# Refining a minibinder against a bacterial tail fiber protein

The starting design was a three-helix minibinder of 63 residues, and its target was a tail fiber protein from Bifidobacterium imperatoris. Every structure and binding change described here was predicted by a computer model, not observed in an experiment.

Target sequence: MGARPHTLRDSLTQSSVSFTGPYAMNVRLMRIGRIVIAVGQPSPSSSYVTGELKATEKIPEGYRPAINGAILFVSNNGGAVGSWYIDSDGSITIRGKADKGYFQTCTGSWLTA

Starting binder: DDDIEAVEALLDSDDDDGEEQILKILNRLQKELVKEHAKGKGGKVVQRKLSQISRIMEAIISQ

Structure prediction before any mutation:
């Protein structure tokens, strides 16, 4: 007779991936059960734009939000704050600005399918 | 810290919405991190917040 999971911890599976996102930011995604945690590594910015911009990069399959509009928060050490809106097809829409020459960080979390 | 303990309690529960509750905690901490970073006050406060998030991630990992 095998034991069955009785807690959330016992039922969770784990995986991770890294990808190069907008602004050449290296983003690590960790999936634990349906929870995805995204953490970007600080990287120097080369240039940024103001407003909304559809990125060419996408969140990898297996790590995409189940529902459109997940948010990955992006900030720099110069005071600029923005966000990436993540849709269920992995699309990234960039809102806000980050100043040229400052390190960028990002963090976010969402539920997958 | 209280957030780490809350996550561990949720992980040890059989609550059907435990993942969503953990997500709410993570989202709040991440919003706080971005807010502190935007103040432009050096890495100590930001690094402490990143450490909090990292400890929660360690609690979620099955090791």

The end of the binder's first helix and the following loop formed backbone hydrogen bonds with target L8 and R9. The second helix lay across the target's strands, running from I35 and L111 past T107 to F73 and S75. The third helix touched target I37 and Q14. Each step mutated the template, meaning the best design so far, and was judged against it.

## Step 1: Positions 19, 38 and 61

The mutations were E to D at position 19, A to V at 38 and I to L at 61. Binder E19 had packed against target L8 and I35 and held R34 through a salt bridge and a backbone hydrogen bond. A38 had grazed target G79 and V81, and I61 had rested on target Q14.

With these mutations, the complex was predicted to stay about as strong as before, so the template was unchanged. The binder sat differently, however. The shorter D19 left target R34 and hydrogen-bonded to S11 and the L8 backbone. V38 made no lasting contact, while L61 reached target Q14, S15 and M30. Gains and losses may have balanced.

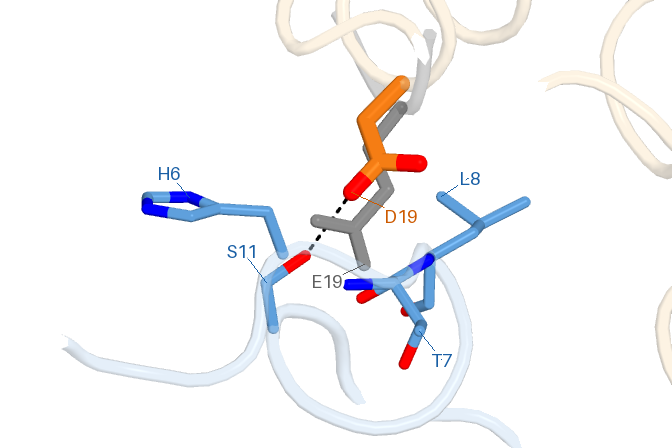
E to D at position 19 near target L8 and S11, with the old binder overlaid on the new pose; in close-ups, old side chains are gray, new ones orange and target residues blue. The close-ups each come from a single predicted structure, whose polar contacts are dashed; the discussion ignores those that don't recur across predictions.

## Step 2: Positions 10, 19 and 31

This step changed L to K at position 10, E to K at 19 and K to R at 31. Binder L10 had brushed target L8, E19 had paired with target R34, and K31 had lain against target F73.

The mutations lowered predicted affinity sharply and were discarded. The model could not place the variant reliably. Repulsion between binder K19 and target R34 was a plausible cause, though it was not tested alone.

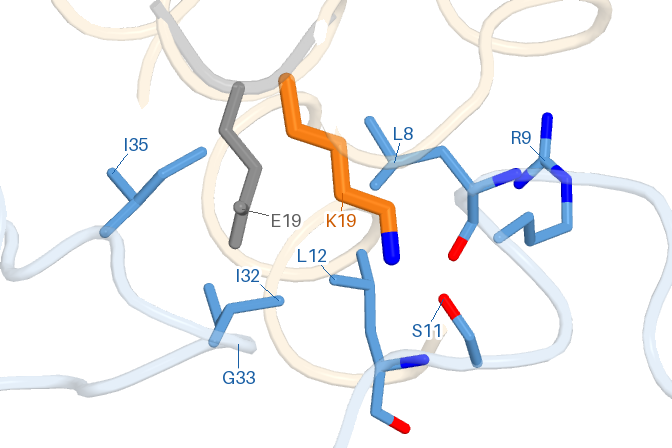
E to K at position 19, overlaid on the earlier pose near target L8, R9 and I35.

## Step 3: Positions 23, 30 and 61

Here the mutations were L to T at position 23, Q to E at 30 and I to L at 61. Binder L23 had covered target S109, W110 and L111, and I61 had touched target Q14. Q30 had hydrogen-bonded to target T107 and S109 and to the backbone at G108 and S109.

The variant was expected to bind less tightly than the template and was dropped. No dependable pose emerged. Glutamate lacks glutamine's hydrogen-bond donor, and threonine is more polar than leucine, so either could have hurt.

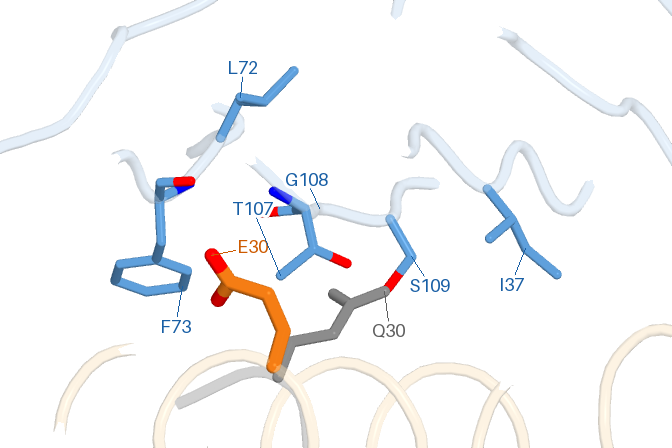
Q to E at position 30, overlaid on the earlier pose near target T107, G108 and S109.

## Step 4: Positions 10, 12 and 30

This variant combined L to T at position 10, D to A at 12 and Q to E at 30. Binder L10 had sat at the edge of target L8, D12 had formed a salt bridge with target R9, and Q30 had bonded to the strand around target S109.

Owing to these mutations, the modelled complex weakened, and the template stayed. The binder's placement was uncertain. E30 was shared with the previous step, making a charge against that strand a suspect.

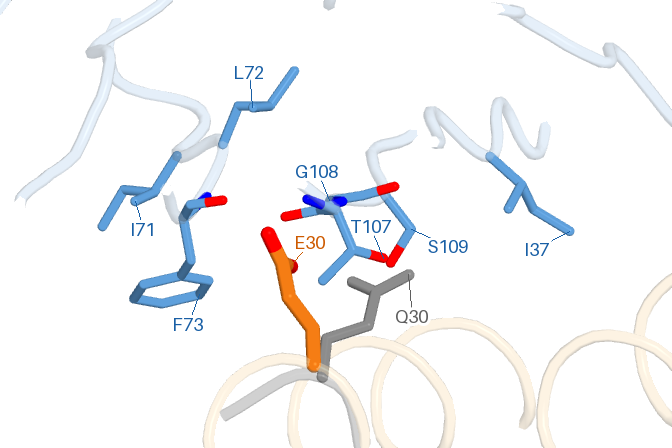
Q to E at position 30, overlaid on the earlier pose beside target F73, T107 and S109.

## Step 5: Positions 12 and 19

The mutations were D to W at position 12 and E to I at 19. These binder acids had paired with target R9 and R34, respectively.

The pair reduced computed affinity and was not kept. There was no trustworthy pose to inspect. Both replacements put hydrophobic groups beside arginines, and isoleucine could not have maintained the hydrogen bond to the target R34 backbone.

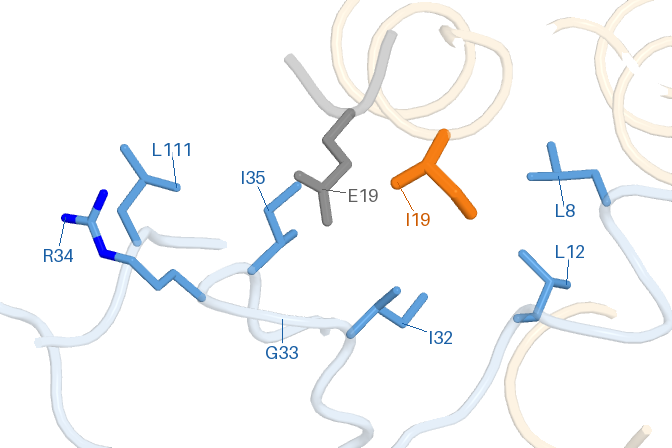
E to I at position 19, with target L8, R34 and I35.

## Step 6: Positions 10, 30 and 40

Next came L to M at position 10, Q to Y at 30 and G to V at 40. Binder L10 and G40 had only skimmed target L8 and N77, respectively, whereas Q30 had fitted closely against target T107 through S109.

This variant was predicted to bind more weakly and was set aside. Its position on the target was unresolved. Tyrosine may have been too bulky, although replacing a flexible loop glycine could also have mattered.

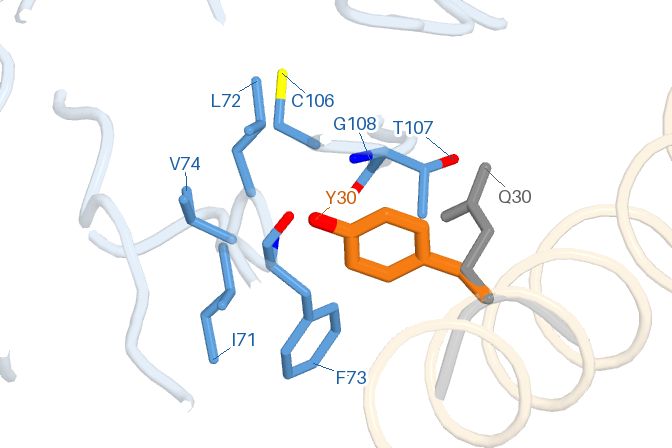
Q to Y at position 30, overlaid on the earlier pose near target F73, T107 and G108.

## Step 7: Position 30

The only mutation was Q to M at position 30, where the binder's amide had hydrogen-bonded to target T107, G108 and S109.

Owing to this mutation, the predicted complex weakened, and glutamine was retained. Again the model found no convincing pose. Methionine is similar in size but has no amide, so this isolated change suggested that the hydrogen bonds mattered beyond simply filling space.

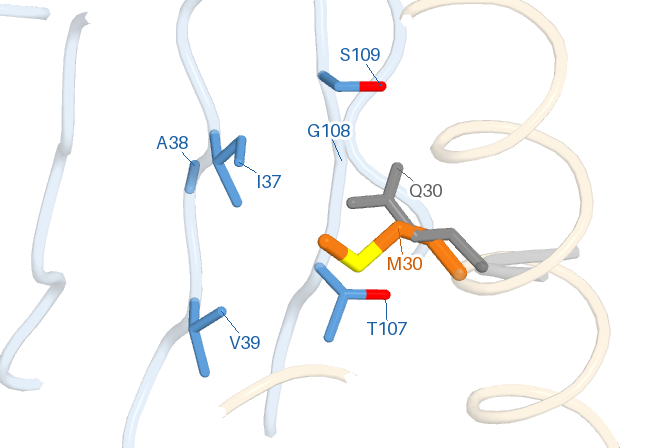
Q to M at position 30, with target I37, T107 and S109.

## Step 8: Position 13

This step changed S to T at position 13, a binder loop residue whose backbone had hydrogen-bonded to that of target L8.

The mutation raised predicted affinity, and the variant became the template. T13 kept the same bond, while binder V34 gained contact with target S75 and binder Q63 with target R9. The local contacts did not explain the gain; the branched side chain may have steadied the loop.

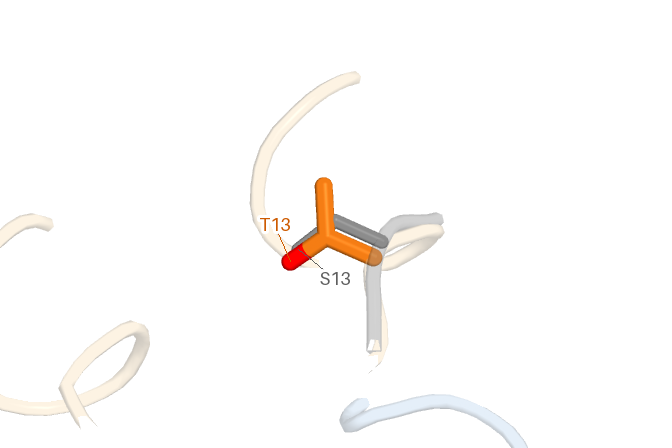
S to T at position 13, with no target residue near enough to be drawn.

## Step 9: Positions 8 and 60

The mutations were E to L at position 8 and I to V at 60. In the template, binder E8 had formed a salt bridge with target R9, and I60 had packed against target I32.

The variant was expected to bind about as tightly as the template, which stayed in place. The new leucine only grazed target R9, and V60 still met target I32. This salt bridge seemed dispensable, perhaps because binder D12 offered another.

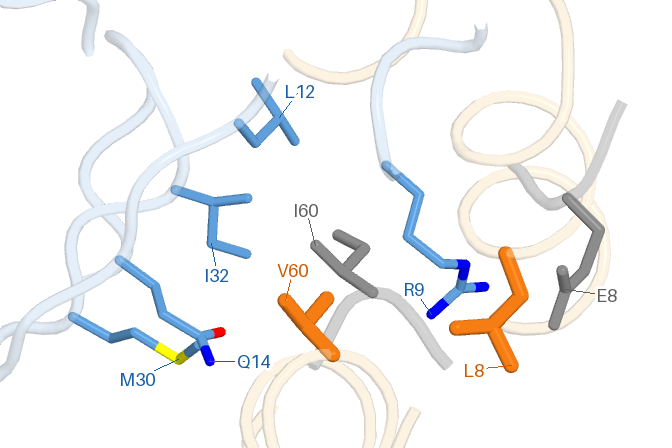
I to V at position 60 and E to L at position 8, with target R9 and I32.

## Step 10: Positions 23, 27 and 37

This step made L to V at position 23, N to T at 27 and H to I at 37. Binder L23 had covered target S109 through L111, and N27 had bonded to the target S109 backbone. H37 had hydrogen-bonded to target S75 and touched N76, N77, Q104 and T105.

With these mutations, the modelled complex strengthened greatly, and all three entered the template. V23 kept the old contacts and added target I35, T27 packed against target F73, and I37 lightly touched target S75 and T105. Better nonpolar fit may have outweighed the lost hydrogen bonds, but no single mutation could be credited.

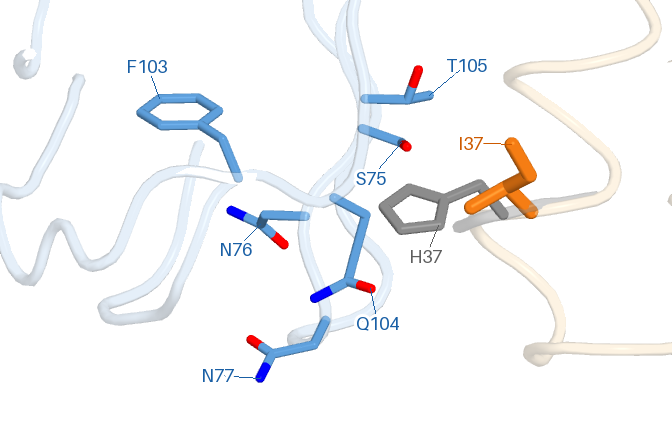
H to I at position 37, with target S75, N76, N77 and T105.

## Step 11: Position 13

The mutation was T to V at position 13, where the binder's backbone had bonded to target L8.

It left predicted affinity essentially unchanged, so threonine stayed. V13 preserved the backbone bond. Valine has threonine's branched shape without its hydroxyl, suggesting that shape was what distinguished both from serine.

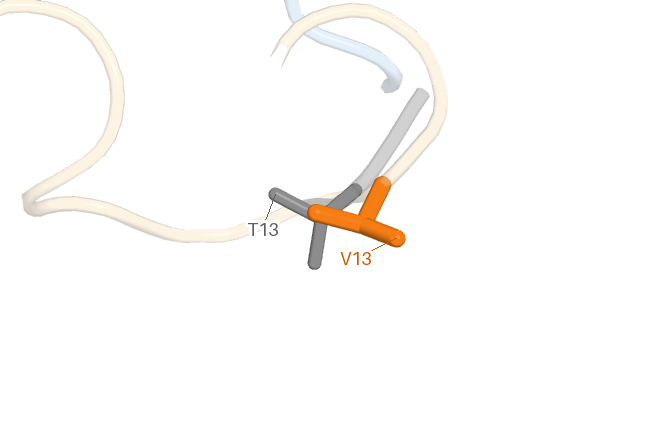
T to V at position 13, with no target residue near enough to be drawn.

## Step 12: Positions 12 and 20

These mutations were D to N at position 12 and E to M at 20. Binder D12 had paired with target R9, and E20 had leaned on target L111.

The variant was computed to bind about as well as the template and was not adopted. N12 made only glancing contact with target T7 and R9, while M20 still packed against target L111. Neither charge appeared essential, which cast doubt on the lost D12 salt bridge as the explanation for steps 4 and 5.

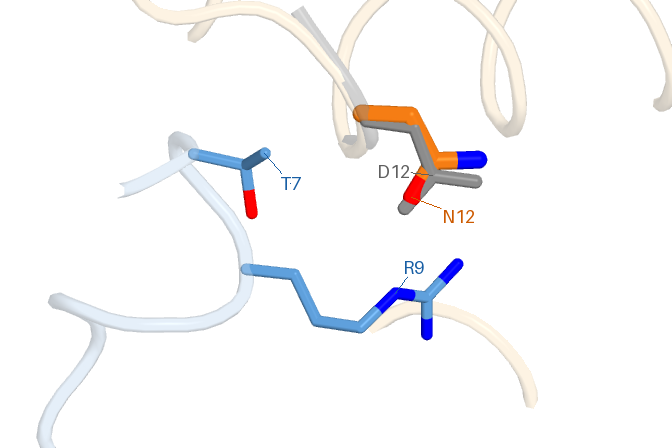
D to N at position 12, with target T7 and R9.

## Step 13: Positions 19 and 61

The mutations were E to Q at position 19 and I to M at 61. Binder E19 had packed against target L8, R34 and I35, with both a salt bridge and a backbone hydrogen bond to R34. I61 had touched target I32 and bonded through its own backbone to target Q14.

Owing to this pair, the predicted complex strengthened, giving a new template. Q19 kept the packing and hydrogen bond without the salt bridge, and M61 added packing against target Q14. A neutral amide may have suited the partly hydrophobic site, or methionine may have supplied the gain.

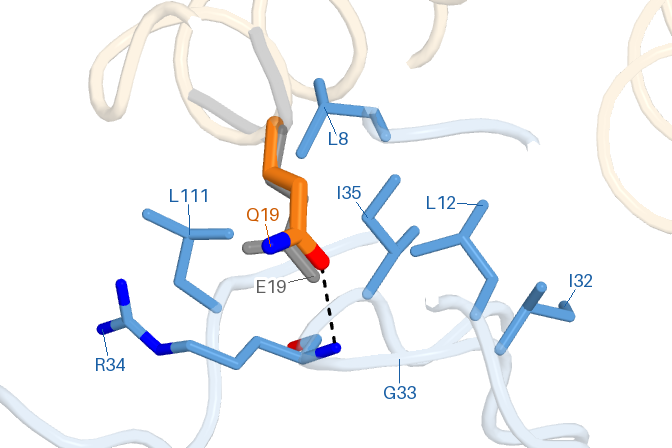
E to Q at position 19, with target L8, R34 and I35.

## Step 14: Position 34

This step changed V to H at position 34. The binder's valine had packed against target F73, V74, S75 and V81.

The mutation kept computed affinity about level and was not carried forward. H34 retained target F73 and V74, reached T105 and hydrogen-bonded to T107, but gave up S75 and V81. Binder V23, T27 and A38 also lost contacts, so the changes may have cancelled.

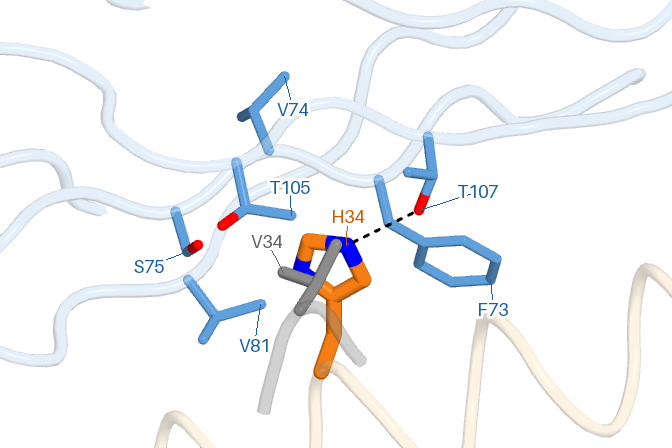
V to H at position 34, with target F73, V74, T105 and T107.

## Step 15: Positions 26 and 30

The mutations were L to F at position 26 and Q to K at 30. Binder L26 had packed against target I37 and S109, beside the hydrogen bonds from Q30 to target T107 through S109.

The variant was predicted to bind far less tightly and was rejected. The binder shifted, and F26 kept only target I37. K30 traded the old hydrogen bonds for one to the target I71 backbone. Binder T27 and K31 lost target F73, though binder I37 and M61 gained contacts. Losing the amide probably contributed, perhaps compounded by crowding from phenylalanine.

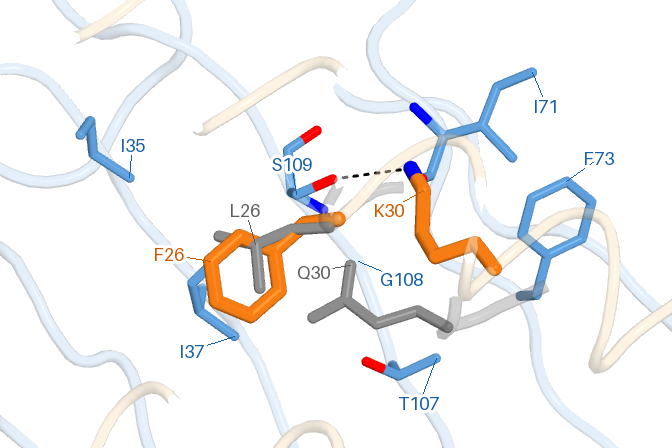
Q to K at position 30 and L to F at position 26, with target I37, I71, F73 and T107.

## Step 16: Positions 31, 34 and 60

This step combined K to R at position 31, V to F at 34 and I to L at 60. Binder K31 had touched target F73, V34 had covered target F73, V74, S75 and V81, and I60 had met target I32.

With these mutations, the modelled complex strengthened, and the variant became the template. R31 and L60 kept the same partners, while F34 retained all of valine's and added target T105 and T107. Elsewhere, binder Q19 and A38 gained contacts, V23 and T27 lost some, and Q30 lost its bond to the target G108 backbone. The broad aromatic ring was a plausible contributor, but was not tested alone.

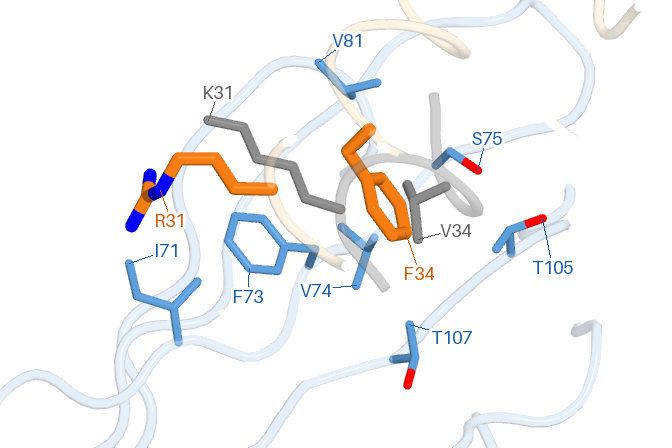
V to F at position 34 and K to R at position 31, with target F73, V81, T105 and T107.

## What this target wants from a binder

The best design carried the mutations from steps 8, 10, 13 and 16. It had a confidently modelled interface and was predicted to bind far better than the starting design.

Final binder: DDDIEAVEALLDTDDDDGQEQIVKILTRLQRELFKEIAKGKGGKVVQRKLSQISRIMEALMSQ

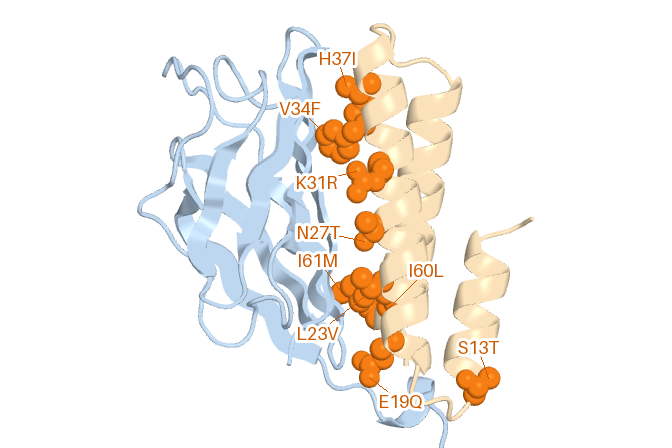
The final complex, with the target pale blue, the binder pale orange and side chains that differ from the start as orange spheres.

The predictions most clearly favored glutamine at binder position 30, hydrogen-bonding to target T107 and S109. Every variant that put a charged, aromatic or nonpolar residue there fared worse. Around it, they favored hydrophobic packing: I22, V23 and L26 over target I35, I37 and S109 through L111, and F34 and I37 on the patch around target F73, V81 and T105. On the third helix, M57, L60 and M61 covered target M30, I32 and I37. Most of these preferences came from grouped mutations or unchanged residues, so they were less certain.

Near target L8 and R9, the predictions favored backbone pairing through binder positions 11 and 13, with a small branched residue at 13. Position 19 suited a polar side chain able to hydrogen-bond, with glutamine in the best design, while individual salt bridges appeared expendable. The changes to avoid were any loss of the amide at 30 and, more tentatively, lysine or isoleucine at 19 and extra bulk at 26.